# Edits to a minibinder against Tctex-1

Target, Tctex-1 from Mortierellaceae: MAPDEKSKFDIKAASQILEEVVKKVLKDAVYRADLVPEWQAAIYQESIARLTQLKGTFKYIVTSTILESVGAGVHISSTSLWDAESDGSAVYRFENKSLIAFVYAFGLSV

Starting minibinder, 91 residues: SKYTIKEMIKVLKMLLKAAKETKKMLEEMGFNTENMHISVYFVPDEDGDDPRPPYMDEESLENILKLVKKDKKEAERKVRQFAKKMGVKLN

Predicted starting complex, target first:
């Protein structure tokens, strides 16, 4: 509780960072399984660099899942994403014609 | 980079939460999640970059959860093994 008083996890700022970074790395990407590790590394490095500029004394953990999408036009409700957010986490979902990605940022209070 | 056992358990819970939520979303979209896994990256303060961050898939995360309920000592041993593989020092 005391660390929470001095700093708080800024969910909106973190989500915006994830969106900008993920779009930069994946905007024109065509899914290739052999490139996924490189895309994830780029997302991690840029996300961490920008997250650590936010106010607060958090250790950040970034996770990602990238899957091939066949473009079948399957859509999901955003309601499930909002209900699952708690405890200082941010998430961004990305889709293009050939892939879908989910990226999380967690803040661990130091 | 010093982490306590409590912090590592909290991180594993965060990873389990992300895996479960991602799997649920993908299943609602009709994707096959059989081989889904999560790549993770920690913020390095002193050890620098690890060029190959470890994977955790959902099956592995679920097995850890089941083990926590069944045998706490073995679960803690697995957490310590995980921390060693990641180069994270535990208290």
């Amino acid at each position: 509780m005391a660390p929470d008083e001095k700093s708080k996890f800024d969910i909106k700022a973190a989500s915006q960072i994830l969106e900008e970074v993920v779009k930069k790395v994946l905007k024109d990407a065509v899914y290739r399984a052999d490139l996924v590790p490189e895309w994830q590394a780029a997302i991690y490095q840029e996300s961490i660099a920008r997250l650590t500029q936010l106010k607060g004394t958090f250790k950040y953990i970034v996770t990602s899942t990238i899957l091939e999408s066949v473009g079948a036009g399957v859509h999901i409700s955003s309601t499930s994403l909002w209900d699952a957010e708690s405890d200082g986490s941010a998430v961004y979902r990305f889709e293009n014609k050939s892939l879908i990605a989910f990226v999380y940022a967690f803040g661990l209070s130091v | 980079s010093k982490y306590t056992i409590k912090e590592m358990i909290k991180v594993l819970k965060m990873l389990l939460k992300a895996a479960k939520e991602t799997k649920k979303m993908l299943e609602e979209m009709g994707f096959n999640t059989e081989n889904m896994h999560i790549s993770v990256y920690f913020v390095p303060d002193e050890d620098g970059d690890d060029p190959r961050p470890p994977y955790m898939d959902e099956e592995s995360l679920e097995n850890i959860l089941k083990l926590v309920k069944k045998d706490k000592k073995e679960a803690e041993r697995k957490v310590r093994q995980f921390a060693k593989k990641m180069g994270v020092k535990l208290n």

The site spans a target β-sheet and a neighboring helix. The binder's first helix lies across the sheet, over target Phe102, Tyr104, Phe106 and Leu108. A short binder strand pairs with the backbone of target Val62 and Ser64 and rests against Tyr44 of the target helix.

All structures and binding changes here are computed, and none is confirmed by experiment. Each round makes one edit to the parent sequence, the best design up to that point.

## The N-terminal loop and first helix

Round 1. With Tyr3Phe in place, the target is predicted to be engaged about as well as by the parent sequence. In the binder's N-terminal loop, either ring lies against target Lys59 and Leu108, so the tyrosine hydroxyl appears dispensable. Binder Thr22 loses contact with target Thr65 at no evident cost. The parent keeps Tyr3.

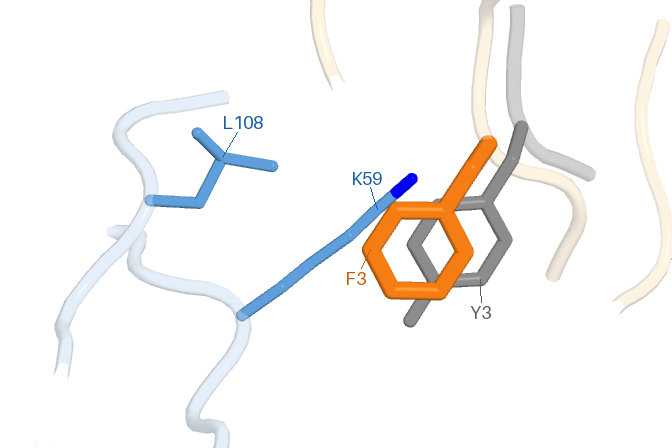
Tyr3Phe beside target Lys59 and Leu108, with the old side chain in gray, the new one in orange and target residues in blue. In every panel, a dashed line is a polar contact in that particular model; only those that persist from model to model count as bonds in the text.

Round 2. For the binder carrying Thr22Val, modelled association with the target is on par with the parent sequence. Threonine on the first helix contacts target Thr65 and Phe102, and valine keeps both while adding Tyr104. The two side chains are nearly the same shape, which probably explains the tie. Thr22 stays.

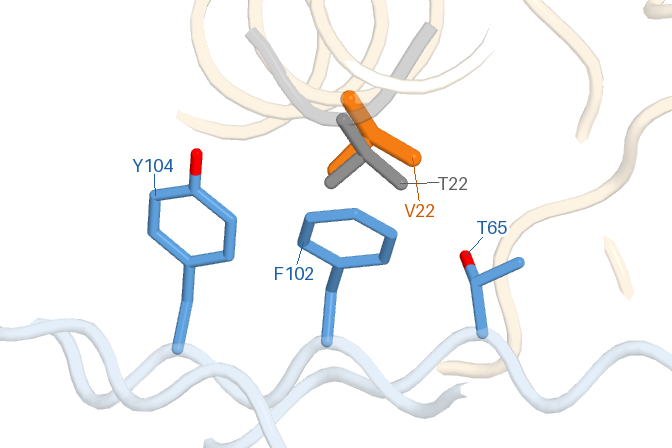
Thr22Val with target Thr65, Phe102 and Tyr104.

Round 3. Entry for Leu15Val: relative to the parent sequence, predicted binding is essentially unchanged. This helix leucine only grazes target Thr63, and valine makes similarly faint contact with Thr63 and Phe106. Nearby, binder Thr22 trades its contact with target Thr65 for a hydrogen bond to Tyr104, while binder Ala18 leaves target Phe106. These shifts may offset one another, and the edit is not kept.

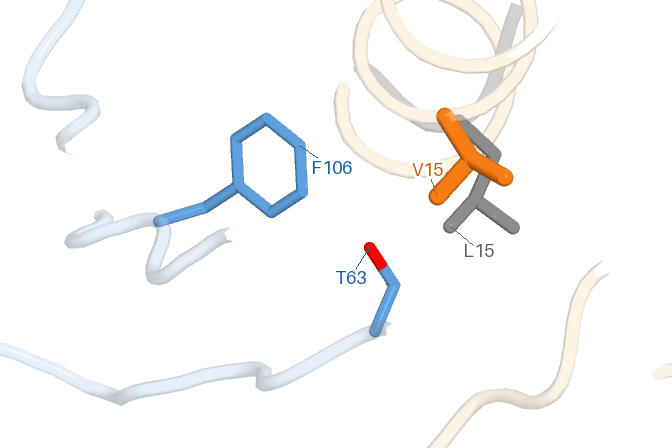
Leu15Val near target Thr63 and Phe106.

## Loops and polar contacts around the site

Round 4. Predicted binding to the target, given Tyr55Thr, stays level with the parent sequence. The binder's loop tyrosine brushes Pro37 and Gln40 of the target helix, whereas threonine has no lasting contact. In this parent the ring seems to contribute little. Tyr55 remains.

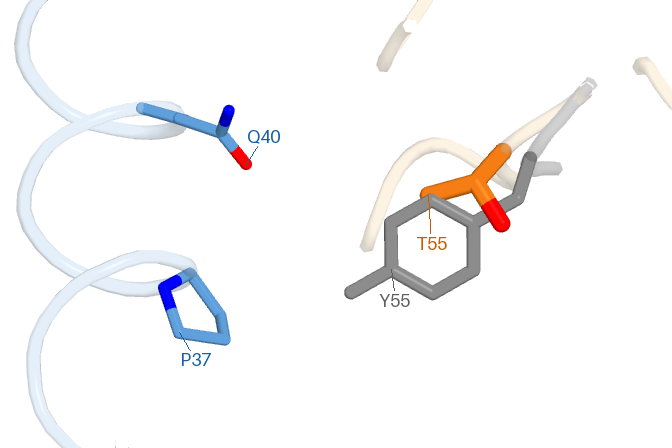
Tyr55Thr near target Pro37 and Gln40.

Round 5. With Phe31Tyr in place, the target is predicted to be engaged better than by the parent sequence. In the loop after the first helix, phenylalanine rests against target Ser69 and Ile100. Tyrosine preserves that packing, extends it to Val70, and hydrogen-bonds to Ser69 and the Val70 backbone.

The likely benefit is a hydroxyl that finds polar partners in the target loop while the ring keeps its nonpolar ones. Elsewhere, binder Tyr41 loses contact with target Ile48. Phe31Tyr is carried forward.

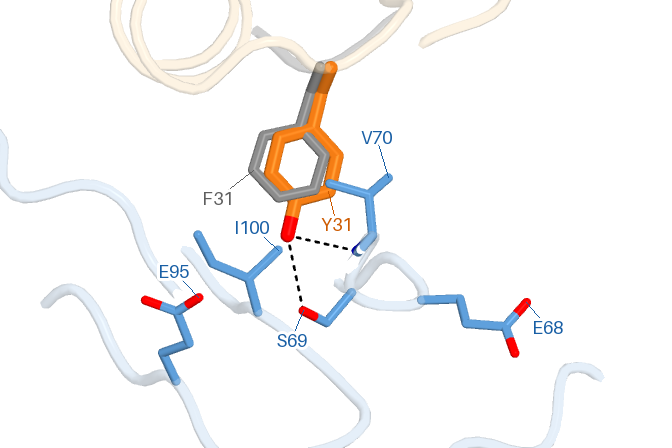
Phe31Tyr among target Glu68, Ser69, Val70, Glu95 and Ile100.

Round 6. For the binder carrying Glu21Gln, computed association is comparable to that of the parent sequence. The helix glutamate both leans on target Tyr104 and hydrogen-bonds to it, and glutamine retains just the hydrogen bond. A neutral amide can also pair with a phenolic hydroxyl, so the negative charge appears unnecessary. Glu21 stays.

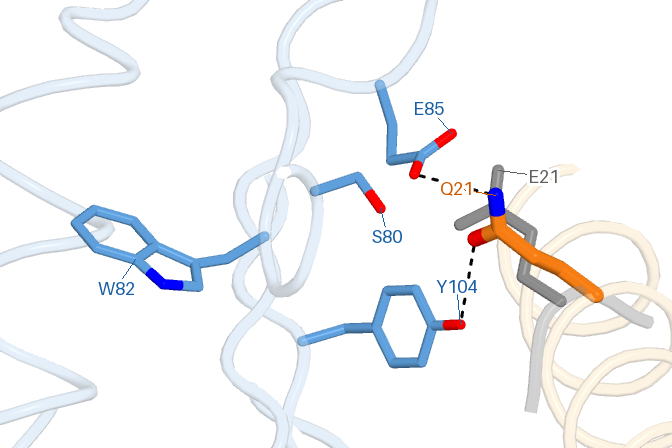
Glu21Gln with target Ser80, Trp82, Glu85 and Tyr104.

Round 7. Entry for Tyr3Arg: relative to the parent sequence, predicted binding deteriorates sharply. Tyrosine covers target Lys59 and Leu108, but the arginine variant cannot be placed reliably on the target, so its contacts are unknown. Since phenylalanine is tolerated here, plausible causes are loss of the ring and a positive charge brought close to Lys59. The edit is dropped.

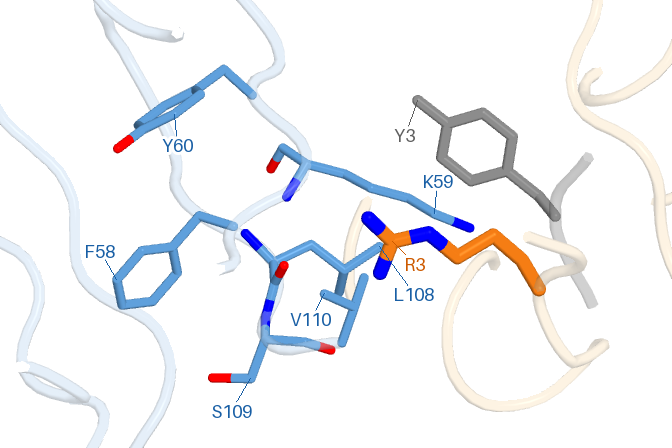
Tyr3Arg, with the variant laid onto the parent's pose, near target Phe58, Lys59 and Leu108.

## The paired strand and the helix across the sheet

Round 8. Modelled binding to the target, given Val40Gly, rises above that of the parent sequence. Valine in the binder strand sits against target Thr63, while glycine only skims Tyr44, Val62 and Thr63. The contacts do not explain the gain. Glycine usually destabilizes a strand, though here it might relieve crowding or let the backbone settle. Val40Gly joins the parent.

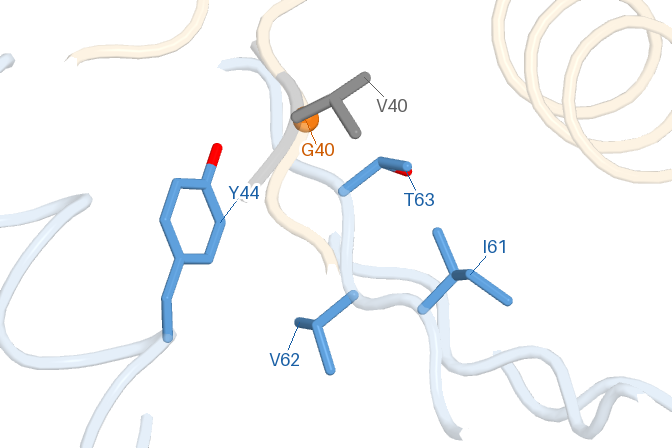
Val40Gly beside target Tyr44, Ile61, Val62 and Thr63.

Round 9. With Lys17Ser in place, the model engages the target about as well as the parent sequence does. The helix lysine makes marginal contact with target Ser89 and Phe106, and the shorter serine holds no steady contact, so there seems to be little to lose. A new hydrogen bond from binder Ser39 to target Gln40 brings no clear advantage. Lys17 is retained.

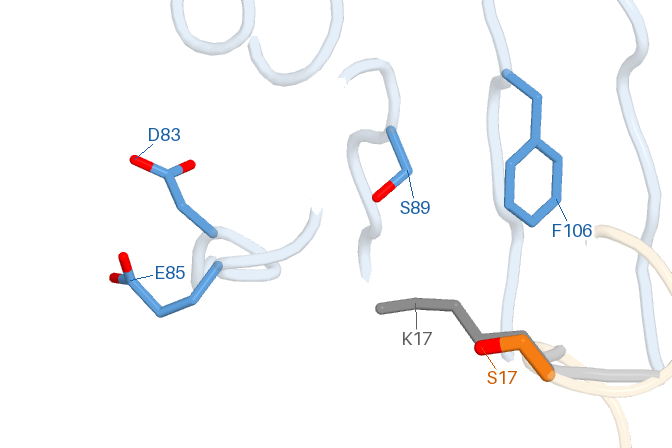
Lys17Ser near target Asp83, Glu85, Ser89 and Phe106.

Round 10. For the binder carrying Val11Asp, predicted association is strongly disfavored relative to the parent sequence. Valine on the first helix meets target Ile61. Aspartate instead forms a salt bridge with target Lys59 and touches Leu108, and the binder shifts position.

Binder Ser39 gains packing against target Tyr44, but the N-terminal contacts suffer. Target Lys59 loses its backbone hydrogen bond with binder Lys2 and its salt bridge with binder Glu7, and target Leu108 loses binder Tyr3. A carboxylate is costly to bury against isoleucine, which probably drives the rearrangement. Val11 stays.

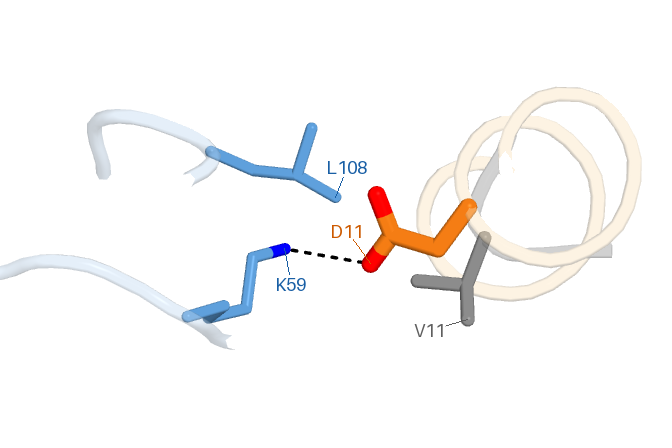
Val11Asp, with the old binder laid onto the new pose, beside target Lys59 and Leu108.

Round 11. Entry for Val43Phe: relative to the parent sequence, computed binding holds steady. Just beyond the binder strand, valine contacts target Ile48. Phenylalanine also reaches Thr52 and makes a backbone hydrogen bond with target Tyr60, while binder Met29 picks up target Ile76. Extra nonpolar surface at position 43 apparently earns little, and the edit is set aside.

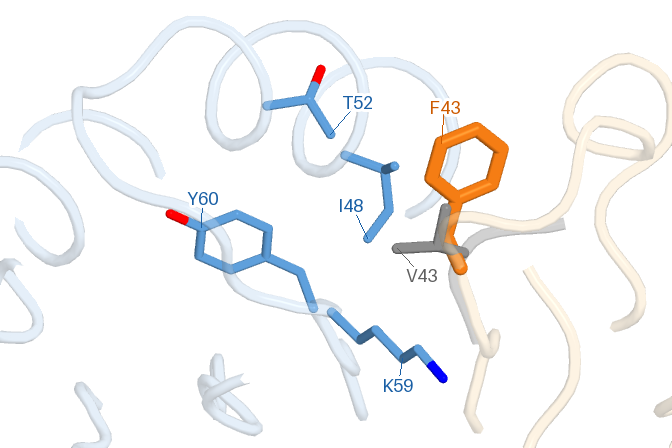
Val43Phe with target Ile48, Thr52, Lys59 and Tyr60.

Round 12. Predicted binding to the target, given Met29Phe, drops below that of the parent sequence. At the end of the first helix, methionine lies against target Ile100. The ring keeps that contact and adds Ile76, Arg93 and Phe102, so lost contacts cannot account for the result. A flexible chain may fit this space with less strain than a rigid ring. Met29 is kept.

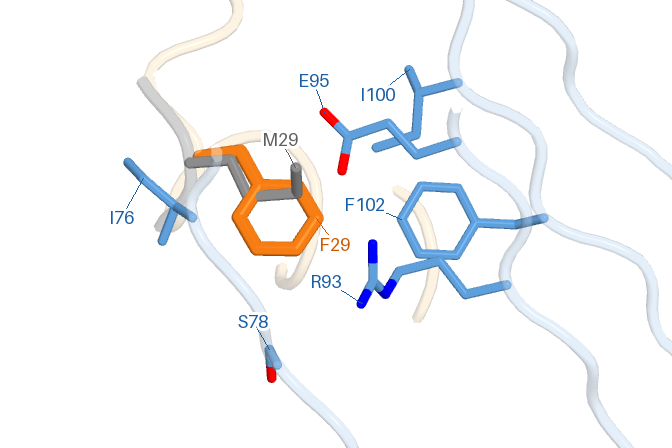
Met29Phe among target Ile76, Arg93, Ile100 and Phe102.

## The target helix and the aromatic face of the sheet

Round 13. With Tyr55Leu in place, predicted engagement of the target matches that of the parent sequence. The loop tyrosine's glancing contact with target Pro37 disappears, and leucine finds no stable partner. Binder Leu26 also loses target Ile100. As with threonine, replacing the ring seems to matter little in this setting. The parent is unchanged.

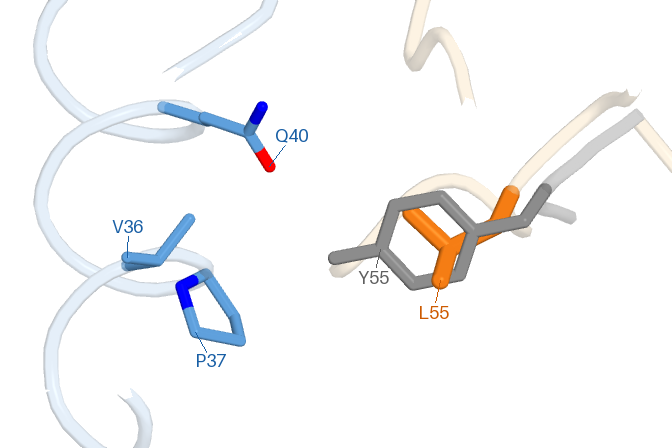
Tyr55Leu near target Val36, Pro37 and Gln40.

Round 14. For the binder carrying Met14Glu, modelled association is disfavored relative to the parent sequence. The helix methionine spans target Phe106 and Leu108, whereas glutamate holds only Phe106. Binder Glu21 also gives up its hydrogen bond and packing with target Tyr104 and moves against Trp82.

Hydrogen bonds appear from binder Thr22 to target Tyr104 and from the binder Ser39 backbone to target Thr63, without rescuing the design. The likely penalty is a charge placed on a hydrophobic patch. Met14 stays.

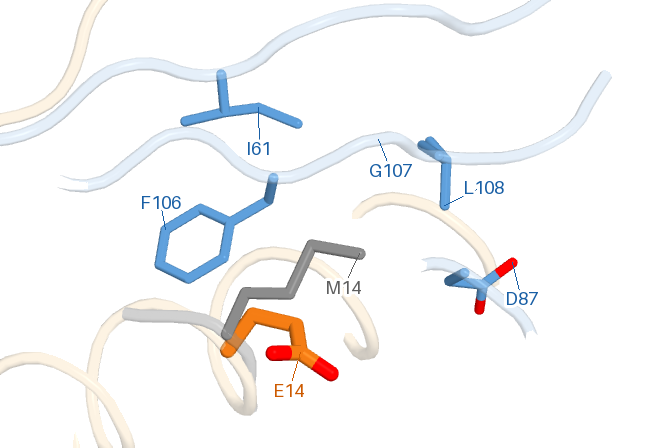
Met14Glu with target Ile61, Asp87, Phe106 and Leu108.

Round 15. Entry for Thr22Trp: relative to the parent sequence, predicted binding deteriorates severely. Tryptophan keeps threonine's contacts with target Thr65 and Phe102 and spreads to Thr63, Ser64 and Tyr104. Binder Met29 gains target Ile76.

Earlier in the helix, however, binder Met14 and Ala18 lose target Leu108 and Phe106, respectively, and binder Glu21 loses its hydrogen bond to target Tyr104. Given that valine is tolerated, the bulky indole probably wedges the helix away from the sheet. The edit is dropped.

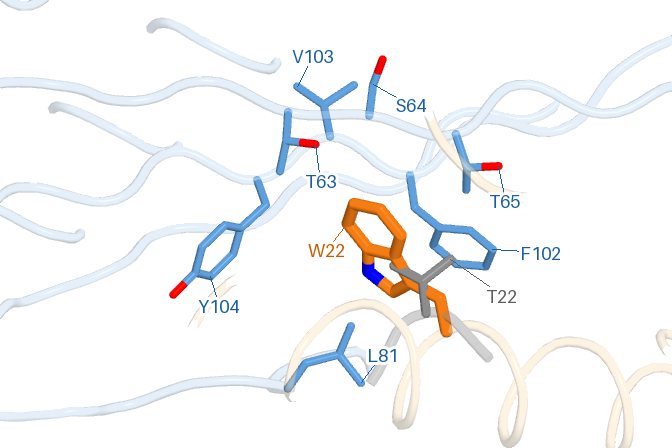
Thr22Trp against target Thr63, Ser64, Thr65, Phe102 and Tyr104.

Round 16. Computed binding to the target, given Val43Glu, rises over that of the parent sequence. Valine's contact with target Ile48 goes, and glutamate has no persistent partner on the target. Elsewhere, binder Tyr55 now settles against target Gln40 and hydrogen-bonds to it.

With phenylalanine having brought no benefit, position 43 seems not to depend on hydrophobic packing. The gain may be indirect, through a repositioned loop or a longer-range attraction to target Lys59. Val43Glu is carried forward.

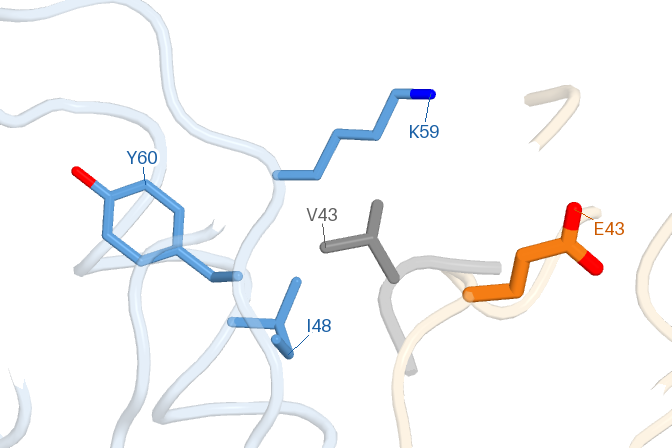
Val43Glu near target Ile48, Lys59 and Tyr60.

Round 17. With Pro53Trp in place, the target is predicted to be engaged worse than by the parent sequence. The loop proline rests on target Tyr44, while tryptophan makes no sustained contact. Binder Pro51 loses target Ala41 and binder Tyr55 loses its packing with target Gln40, although binder Glu43 gains target Ile48. Proline probably both fits the aromatic ring and holds the loop in shape. It is retained.

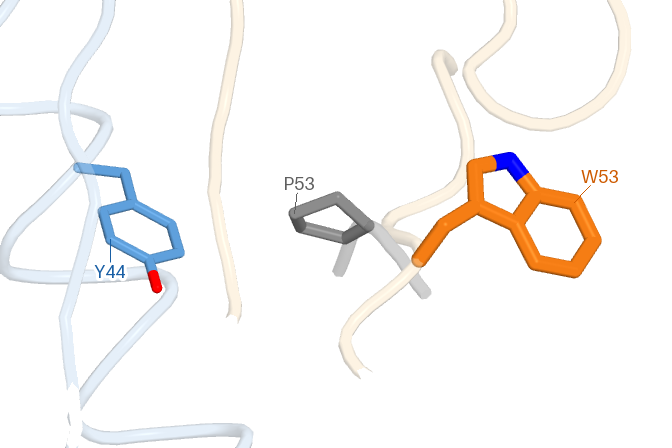
Pro53Trp beside target Tyr44.

Round 18. For the binder carrying Ala18Ser, expected association is on par with the parent sequence. The helix alanine nestles among target Thr63, Tyr104 and Phe106, and serine keeps the aromatic contacts.

Its neighbors adjust. Binder Val11 replaces Met14 against target Leu108, binder Leu15 reaches target Phe106, and binder Thr22 exchanges target Thr65 for a hydrogen bond to Tyr104, a ring that binder Glu21 no longer lies against. Serine seems small enough to be accommodated without a net gain. Ala18 stays.

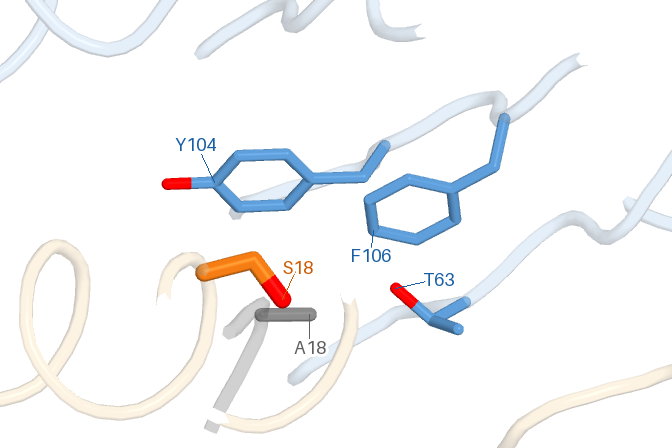
Ala18Ser among target Thr63, Tyr104 and Phe106.

## The whole interface

The best design in the series carries Phe31Tyr, Val40Gly and Val43Glu. Its predicted binding is far better than that of the starting design, and its interface is modelled with confidence.

Final sequence: SKYTIKEMIKVLKMLLKAAKETKKMLEEMGYNTENMHISGYFEPDEDGDDPRPPYMDEESLENILKLVKKDKKEAERKVRQFAKKMGVKLN

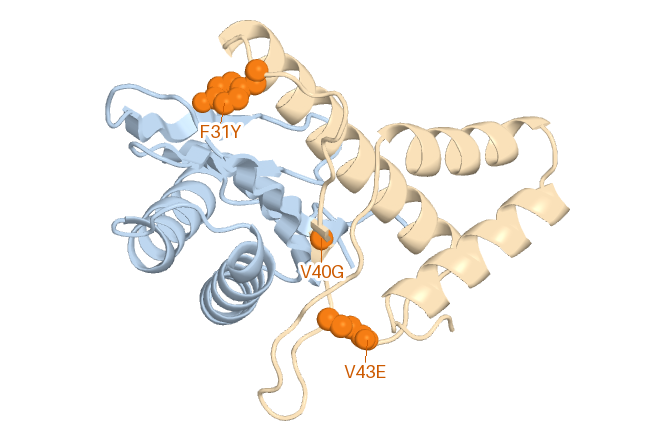
The final complex, with the target in pale blue, the binder in pale orange, and the edits Phe31Tyr, Val40Gly and Val43Glu marked by orange spheres.

Across the sheet of Tctex-1, the predictions favor a closely fitted, largely nonpolar helix face. Binder Val11 meets target Ile61, binder Met14 covers target Phe106 and Leu108, and binder Met25 and Leu26, both unedited, lie against target Phe102. Small side chains suit binder position 18 (alanine or serine) and position 22 (threonine or valine), and methionine is preferred to phenylalanine at 29. At 21, either glutamate or glutamine supplies the hydrogen bond to target Tyr104.

Flanking that helix, the models favor an aromatic ring at binder position 3, against target Lys59 and Leu108, and a tyrosine at 31 that hydrogen-bonds to target Ser69. Binder Ser39 and Tyr41 provide the backbone pairing, with glycine preferred to valine between them and glutamate preferred at 43. Along the target helix, binder Pro53 rests on target Tyr44. Binder Tyr55 bonds to target Gln40, and its tolerance of replacement is established only for parents that lack this bond.

The predictions argue against arginine at binder position 3, acidic residues at 11 and 14, and bulky rings at 22, 29 and 53. They favor side chains that leave their neighbors well seated, since an added salt bridge or a broader contact can cost more elsewhere than it gains.